Client: The target is a DUF104 domain-containing protein from Chloroflexota: MIYKVSYVVVGKKHPGEIINMDTPPRVGDRVQLGDEMFEITEVVDLMPPRGEFAYLHATCRPVKQTSSTTETEDH
The starting binder is a nanobody: QVQLQESGGGLVQPGGSLRLSCAASGRLNDRNIFSWFRQAPGKEREFVAVAYWGVPLSFYADSVQGRFTVSRDDAKNTVYLQMNSLKPEDTAVYYCAITVLLGGGRADKYWGQGTQVTVSS

Computed backbone of the complex, before any changes:
Amino acid sequence: MIYKVSYVVVGKKHPGEIINMDTPPRVGDRVQLGDEMFEITEVVDLMPPRGEFAYLHATCRPVKQTSSTTETEDH
Amino acid sequence: QVQLQESGGGLVQPGGSLRLSCAASGRLNDRNIFSWFRQAPGKEREFVAVAYWGVPLSFYADSVQGRFTVSRDDAKNTVYLQMNSLKPEDTAVYYCAITVLLGGGRADKYWGQGTQVTVSS
Repeated sequence: MIYKVSYVVVGKKHPGEIINMDTPPRVGDRVQLGDEMFEITEVVDLMPPRGEFAYLHATCRPVKQTSSTTETEDH
Repeated sequence: QVQLQESGGGLVQPGGSLRLSCAASGRLNDRNIFSWFRQAPGKEREFVAVAYWGVPLSFYADSVQGRFTVSRDDAKNTVYLQMNSLKPEDTAVYYCAITVLLGGGRADKYWGQGTQVTVSS
């Protein structure tokens, strides 16, 4: 089974990317698209009921660097 | 609920061209993904092409790459499949489908009724 995955980024303009994978993407996974890291937030099948290839949609958002406590709250 | 209406199928000679249309009812947005599928007699339905409504991302099955092109008309809520250099093996009923992303990995899928394309001399 080959998974053809369309990665689409929300929140910023990004052209998206299609990558062939040996394993299905999962919500919570991270994926590198170009030089940026993204987190998968949803995965949806695009195929009809049956086929030898899987065609998947993955919605992604940018991974923000979690600071080690810079206190970014309102002060 | 989205309804799809396909048109543009017909009989064409090898090497010819057809343009299929898929008109959607209702409002479309970045959560809508159009797909084209086809099914020849005695075969399973196969993927042909994907067109995203919100980003300039499309892709095609290897068997049609370079011959088929998707496009859209935002004002008419319509996606097109331009089929060039048609071959007898392209003979099939062509289906339009829309995937509506609902969030949380949930989606609804809606299918058109299909339009027959026959490539024969």
How does it sit?

Consultant: The structures are computed, so every effect on binding is a prediction. Numbering runs sequentially along each chain. The nanobody lies across the target's strands and neighboring loops. In CDR1, Arg31 forms a salt bridge with target Glu42, and Ile33 meets target Leu46 and His57. In CDR2, Tyr52 hydrogen-bonds to that histidine, while Leu57 and Phe59 cover target Ile18. CDR3's Leu101 and Ala107 rest on target Val44, and framework Phe37 and Phe47 meet target Met47 and Tyr55, respectively. Each step makes substitutions in the template, the best binder so far.

Client: What comes of isoleucine in place of Val50 in CDR2, with glutamine in place of Leu101 and tyrosine in place of Gly104 in CDR3?

Consultant: The variant ranks lower, so the template stays. Leu101 lies against target Val44 and His57; glutamine hydrogen-bonds to the histidine but gives up that packing, possibly a poor trade. Ile50 and Tyr104 only graze the target.

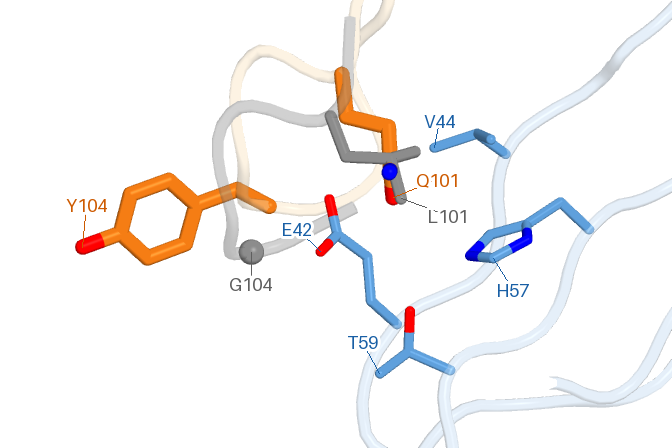
Glutamine in place of Leu101 and tyrosine in place of Gly104 near target Glu42, Val44 and His57, with old side chains gray, new ones orange and target residues blue. Each close-up shows one of several predicted models, with close polar atoms joined by dashes; some don't hold up in repeat predictions, and the text doesn't count them.

Client: And aspartate in place of Ile33, glutamate in place of Leu101 and histidine in place of CDR3's Lys109?

Consultant: Binding is predicted to be far weaker, with no reliable pose. Lys109 is peripheral, but Ile33 and Leu101 cover target Leu46, Val44 and His57, where burying carboxylates is probably costly.

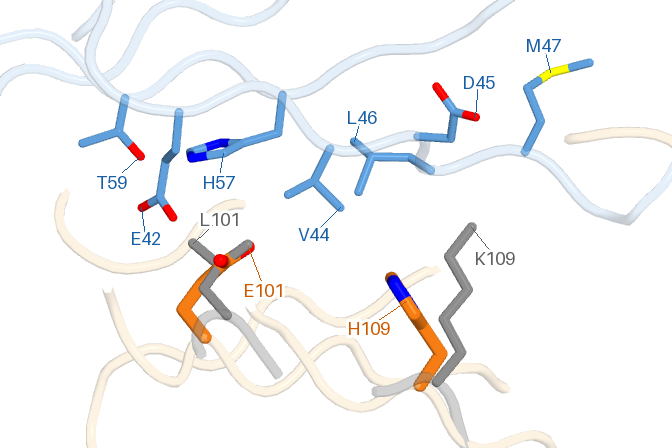
Glutamate in place of Leu101 and histidine in place of Lys109, overlaid on the template's pose near target Val44, Leu46 and His57.

Client: What about glutamine in place of Gly105, asparagine in place of Arg106 and glycine in place of Lys109, all in CDR3?

Consultant: The modelled interface improves, and this becomes the template. Gln105 brushes target Val27, Val43 and Val44, Asn106 skims Val44, and position 109 loses its faint contacts. The pose shifts: binder Tyr52 gains a hydrogen bond to target Ser6, Phe37 reaches target Tyr55 and Arg45 meets target Met47, though CDR2 sheds some packing. The benefit may come from this reseating, but no single substitution can be credited.

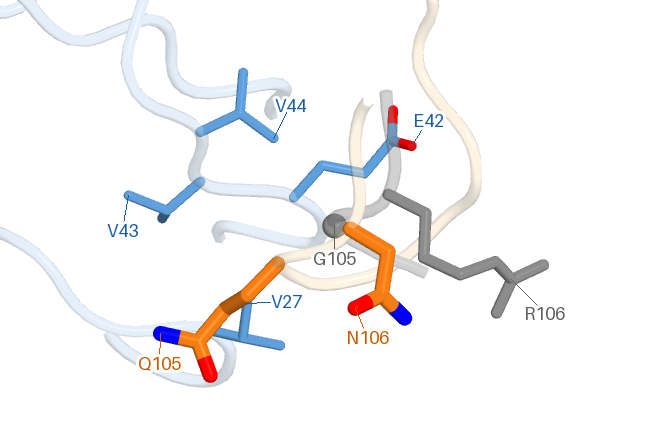
Glutamine in place of Gly105 and asparagine in place of Arg106, beside target Val27, Val43 and Val44.

Client: Suppose CDR3 takes isoleucine in place of Thr99 and glutamine in place of Gly103?

Consultant: That ranks far lower, and its placement is uncertain. Thr99 sits at the edge of target Val44, Asp45 and Leu46, while Gly103's backbone hydrogen-bonds to target Glu42. Extra bulk might crowd either spot.

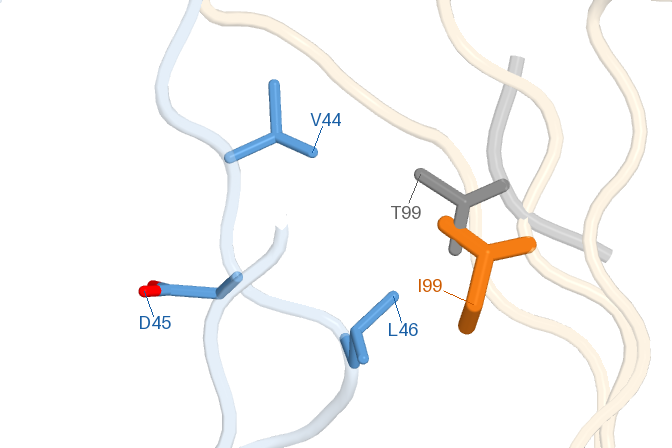
Isoleucine in place of Thr99, near target Val44, Asp45 and Leu46.

Client: How about glutamine in place of Phe59 and serine in place of Gly103?

Consultant: The modelled interface deteriorates sharply. Phe59 spreads over target Ser6, Gly16, Glu17 and Ile18. Glutamine keeps part of that and hydrogen-bonds to Ser6 and the Ile18 backbone. However, Ser103 lets go of target Glu42, and binder Gly104 loses its backbone hydrogen bond with target Val43. The new bonds seem not to repay the lost ring and loosened loop.

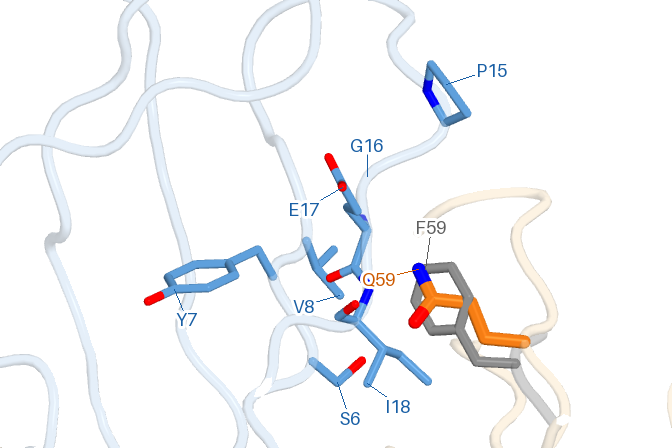
Glutamine in place of Phe59, with target Ser6, Gly16, Glu17 and Ile18.

Client: Next, threonine in place of Ile33, lysine in place of Leu101 and serine in place of Asn106?

Consultant: The combination is computed to be highly unfavorable, and no dependable pose emerges. Asn106 contributes little contact, so the likelier cause is making positions 33 and 101 polar over target Leu46, Val44 and His57, even with target Glu42 nearby to attract lysine.

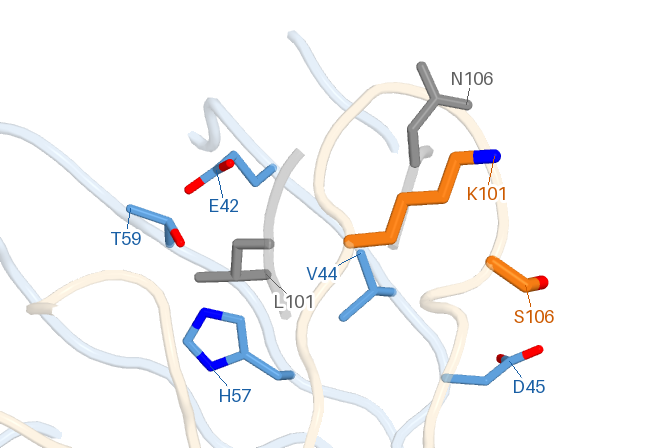
Lysine in place of Leu101 and serine in place of Asn106, overlaid on the template's pose near target Glu42, Val44 and His57.

Client: What of serine in place of CDR1's Asn29, glycine in place of Gln105 and glycine in place of Asn106?

Consultant: This is predicted to bind much more weakly. Position 29 stays off the target, and the glycines still skim target Val44, but the backbone bonds from binder Gly103 and Gly104 to target Glu42 and Val43 disappear. A longer glycine run may leave CDR3 too flexible.

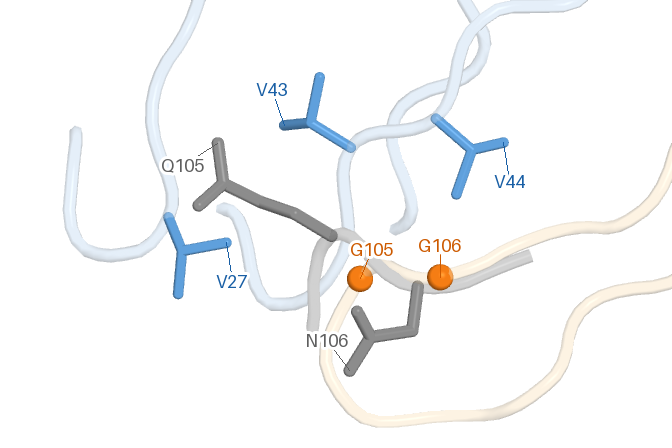
Glycine in place of both Gln105 and Asn106, near target Val27, Val43 and Val44.

Client: And aspartate in place of CDR1's Ser35, isoleucine in place of Thr99 and methionine in place of Gln105?

Consultant: It ranks far lower, without a trustworthy pose. Gln105 is at the rim, whereas Ser35 and Thr99 border target Leu46, which might tolerate neither a neighboring charge nor crowding.

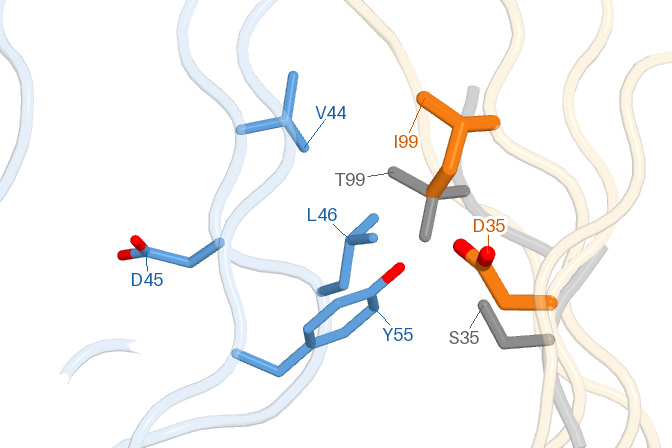
Isoleucine in place of Thr99 and aspartate in place of Ser35, near target Val44, Leu46 and Tyr55.

Client: What happens with arginine in place of Ile33, tyrosine in place of Phe59 and lysine in place of Gly103?

Consultant: Predicted binding weakens greatly, leaving the pose unresolved. Arginine brings a long, charged side chain to the spot against target Leu46 and His57. Lysine could disturb the backbone bond to target Glu42, and tyrosine adds a hydroxyl to the ring on target Ile18. Any could contribute.

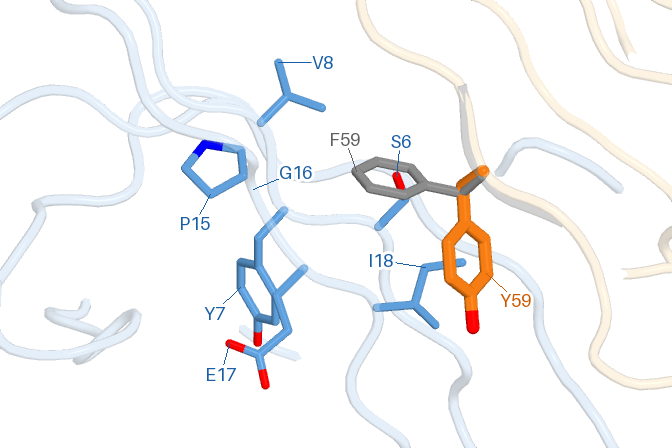
Tyrosine in place of Phe59, overlaid on the template's pose near target Ser6, Gly16 and Ile18.

Client: Within CDR3, what about glycine in place of Gln105, arginine in place of Asn106 and serine in place of Asp108?

Consultant: The result is computed to be unfavorable. Positions 105 and 106 regain their starting residues and still touch only lightly; 108 has no lasting contact either way. The loop's backbone bonds to target Glu42 and Val43 vanish again, suggesting that Gln105 and Asn106 help shape it.

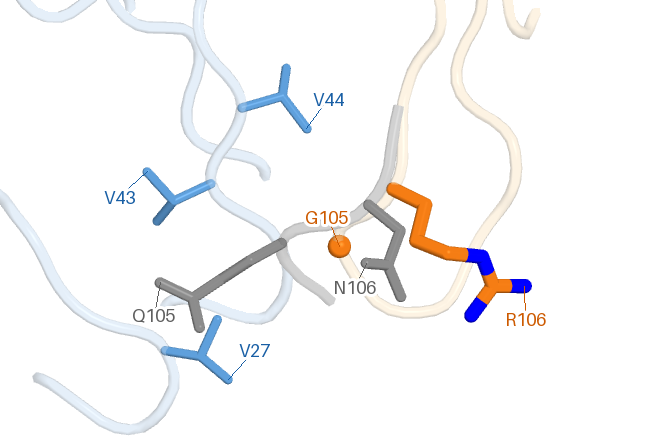
Glycine in place of Gln105 and arginine in place of Asn106, near target Val27, Val43 and Val44.

Client: And aspartate in place of Asn32 in CDR1, with aspartate in place of Pro56 in CDR2?

Consultant: This is predicted to bind more tightly and becomes the template. Neither position holds a steady contact before or after. Binder Tyr52 takes over from Phe59 in packing against target Ser6, and Gly103 loses its bond to target Glu42. The contacts don't explain the gain.

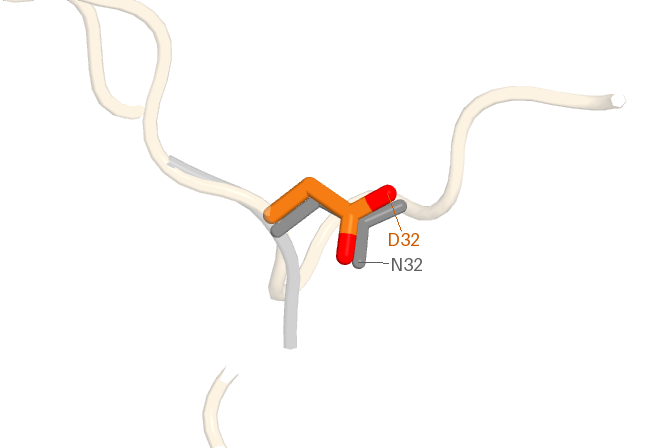
Aspartate in place of Asn32, with no target residue close enough to show.

Client: In CDR1, how do phenylalanine in place of Arg31 and arginine in place of Ser35 fare?

Consultant: The modelled interface deteriorates badly, and the nanobody docks differently. Arg31's salt bridge with target Glu42 is gone, Phe31 lands on target Met47, and position 35 moves from beside target Leu46 to graze target Ile18. Losing the charge pair or forcing in a bulky arginine could each dislodge the binder.

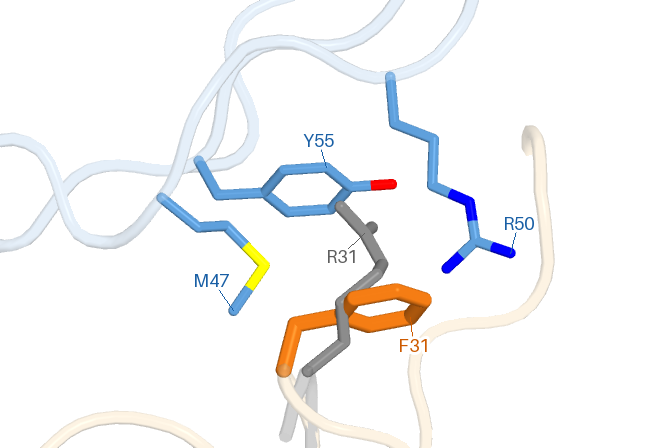
Phenylalanine in place of Arg31 near target Met47, Arg50 and Tyr55, with the old binder overlaid on the new pose.

Client: What about methionine in place of Leu57, isoleucine in place of Thr99 and phenylalanine in place of Leu101?

Consultant: The design ranks much lower and has no convincing pose. The original residues rest on target Pro15, Leu46 and Val44, respectively. All the replacements are hydrophobic, so shape may be the problem. Ile99 keeps appearing in lower-ranked variants, though never alone.

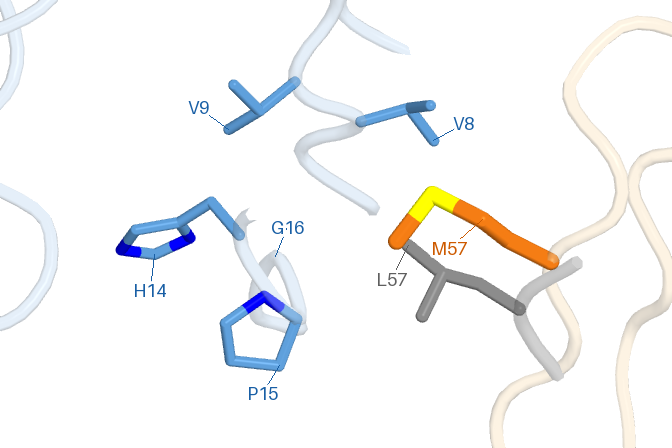
Methionine in place of Leu57, near target Val8, Pro15 and Gly16.

Client: And proline in place of Ile33, isoleucine in place of Val50 and threonine in place of CDR2's Ser58?

Consultant: These are computed to be favorable and enter the template. Proline keeps the packing against target Leu46 and His57 and may stiffen CDR1. Ile50, slightly larger than valine, turns a glancing touch on target Leu46 into real packing, while binder Phe37 loses that contact. Thr58 stays clear. Ile50 also appears in the lower-ranked first step, so any benefit may depend on its neighbors.

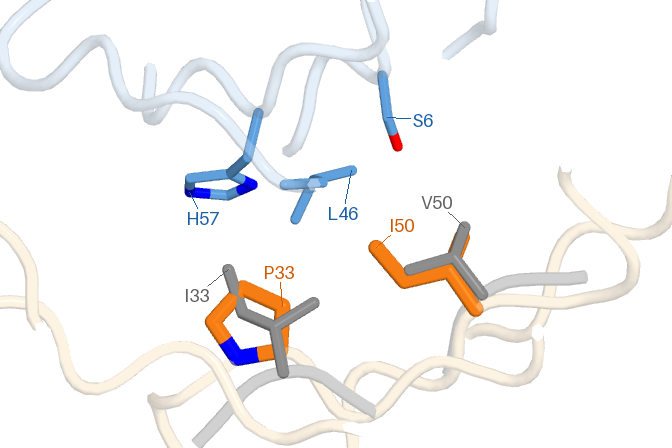
Proline in place of Ile33 and isoleucine in place of Val50, with target Ser6, Leu46 and His57.

Client: What follows from valine in place of Ile50, aspartate in place of Tyr52 and glycine in place of Gln105?

Consultant: Far weaker binding is predicted, with no settled pose. Tyr52 hydrogen-bonds to target Ser6 and His57 and lies against target Val8 and His57, a reach that short, charged aspartate is unlikely to match. The other substitutions undo parts of earlier gains, so the blame may be shared.

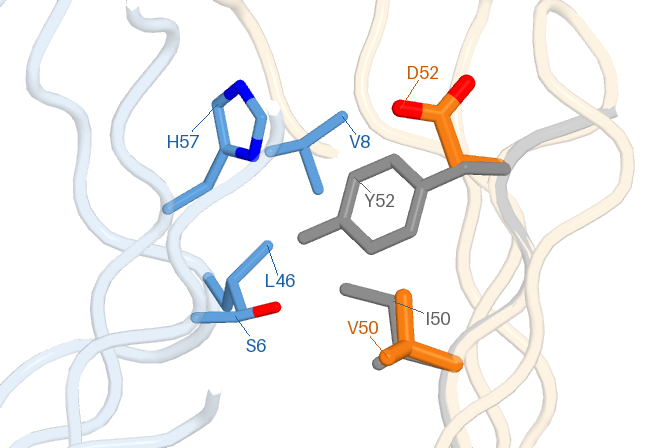
Aspartate in place of Tyr52 and valine in place of Ile50, overlaid on the template's pose near target Ser6, Val8, Leu46 and His57.

Client: How about tyrosine in place of Phe59 and tyrosine in place of Leu101?

Consultant: The pair ranks far lower, and its position is uncertain. Phe59 covers target Gly16 and Ile18, and Leu101 fits against target Val44 and His57. A hydroxyl at the first site or a broad ring at the second may not fit.

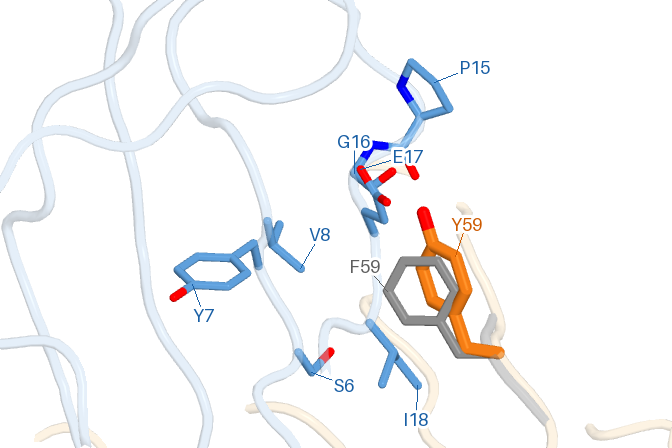
Tyrosine in place of Phe59, overlaid on the template's pose near target Gly16, Glu17 and Ile18.

Client: And arginine in place of Tyr52, isoleucine in place of Leu101 and glutamate in place of Gly103?

Consultant: This is computed to be strongly unfavorable, with no reliable pose, so the template stays. Arginine removes the ring against target Val8 and His57, isoleucine moves the branch point beside target Val44, and glutamate risks repelling target Glu42. Their effects can't be separated.

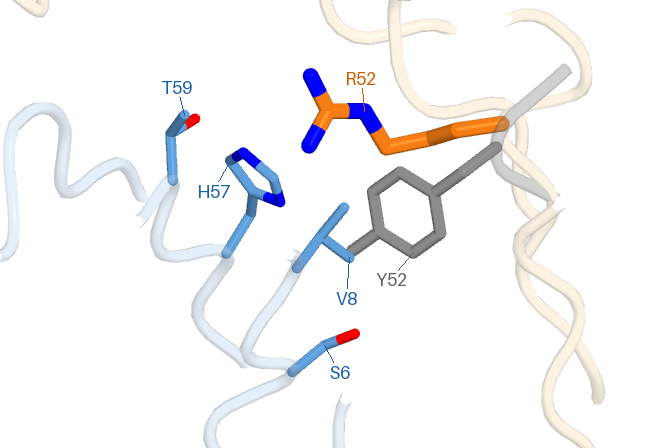
Arginine in place of Tyr52, overlaid on the template's pose near target Ser6, Val8 and His57.

Client: Which design is best overall?

Consultant: The template carrying Asp32, Pro33, Ile50, Asp56, Thr58, Gln105, Asn106 and Gly109. It ranks far higher than the start and has a confidently predicted interface: QVQLQESGGGLVQPGGSLRLSCAASGRLNDRDPFSWFRQAPGKEREFVAIAYWGVDLTFYADSVQGRFTVSRDDAKNTVYLQMNSLKPEDTAVYYCAITVLLGGQNADGYWGQGTQVTVSS

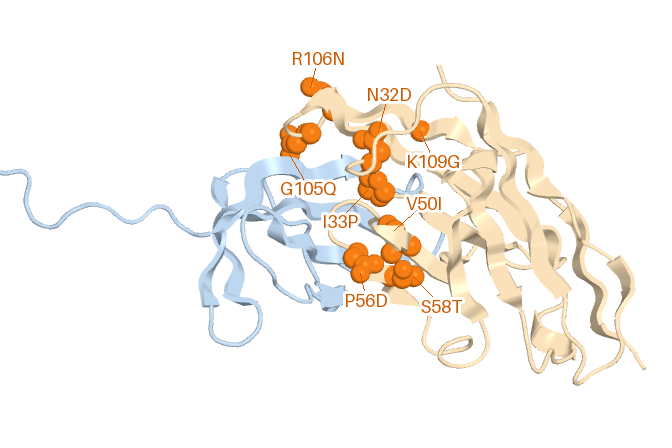
The final complex, target pale blue and binder pale orange, with side chains that differ from the start as orange spheres.

Client: What does this target want from a binder?

Consultant: The predictions favor well-fitted nonpolar side chains over target Val44, Leu46 and His57, supplied by Pro33, Ile50 and Leu101. They favor Tyr52, which combines ring packing with hydrogen bonds to target Ser6 and His57, a positive Arg31 opposite target Glu42, and Phe59 over target Gly16 and Ile18. Framework Phe37, Arg45, Phe47 and Trp111 cover the patch around target Met47 and Tyr55. In CDR3, Gly103, Gly104, Gln105 and Asn106 accompany a backbone bond with target Val43.

The predictions argue against charged residues at binder positions 33, 35, 52 and 101, replacing Leu101, Phe59 or Gly103, isoleucine at 99, and returning to glycine at 105. Since every step combines substitutions, these preferences are inferences about individual positions.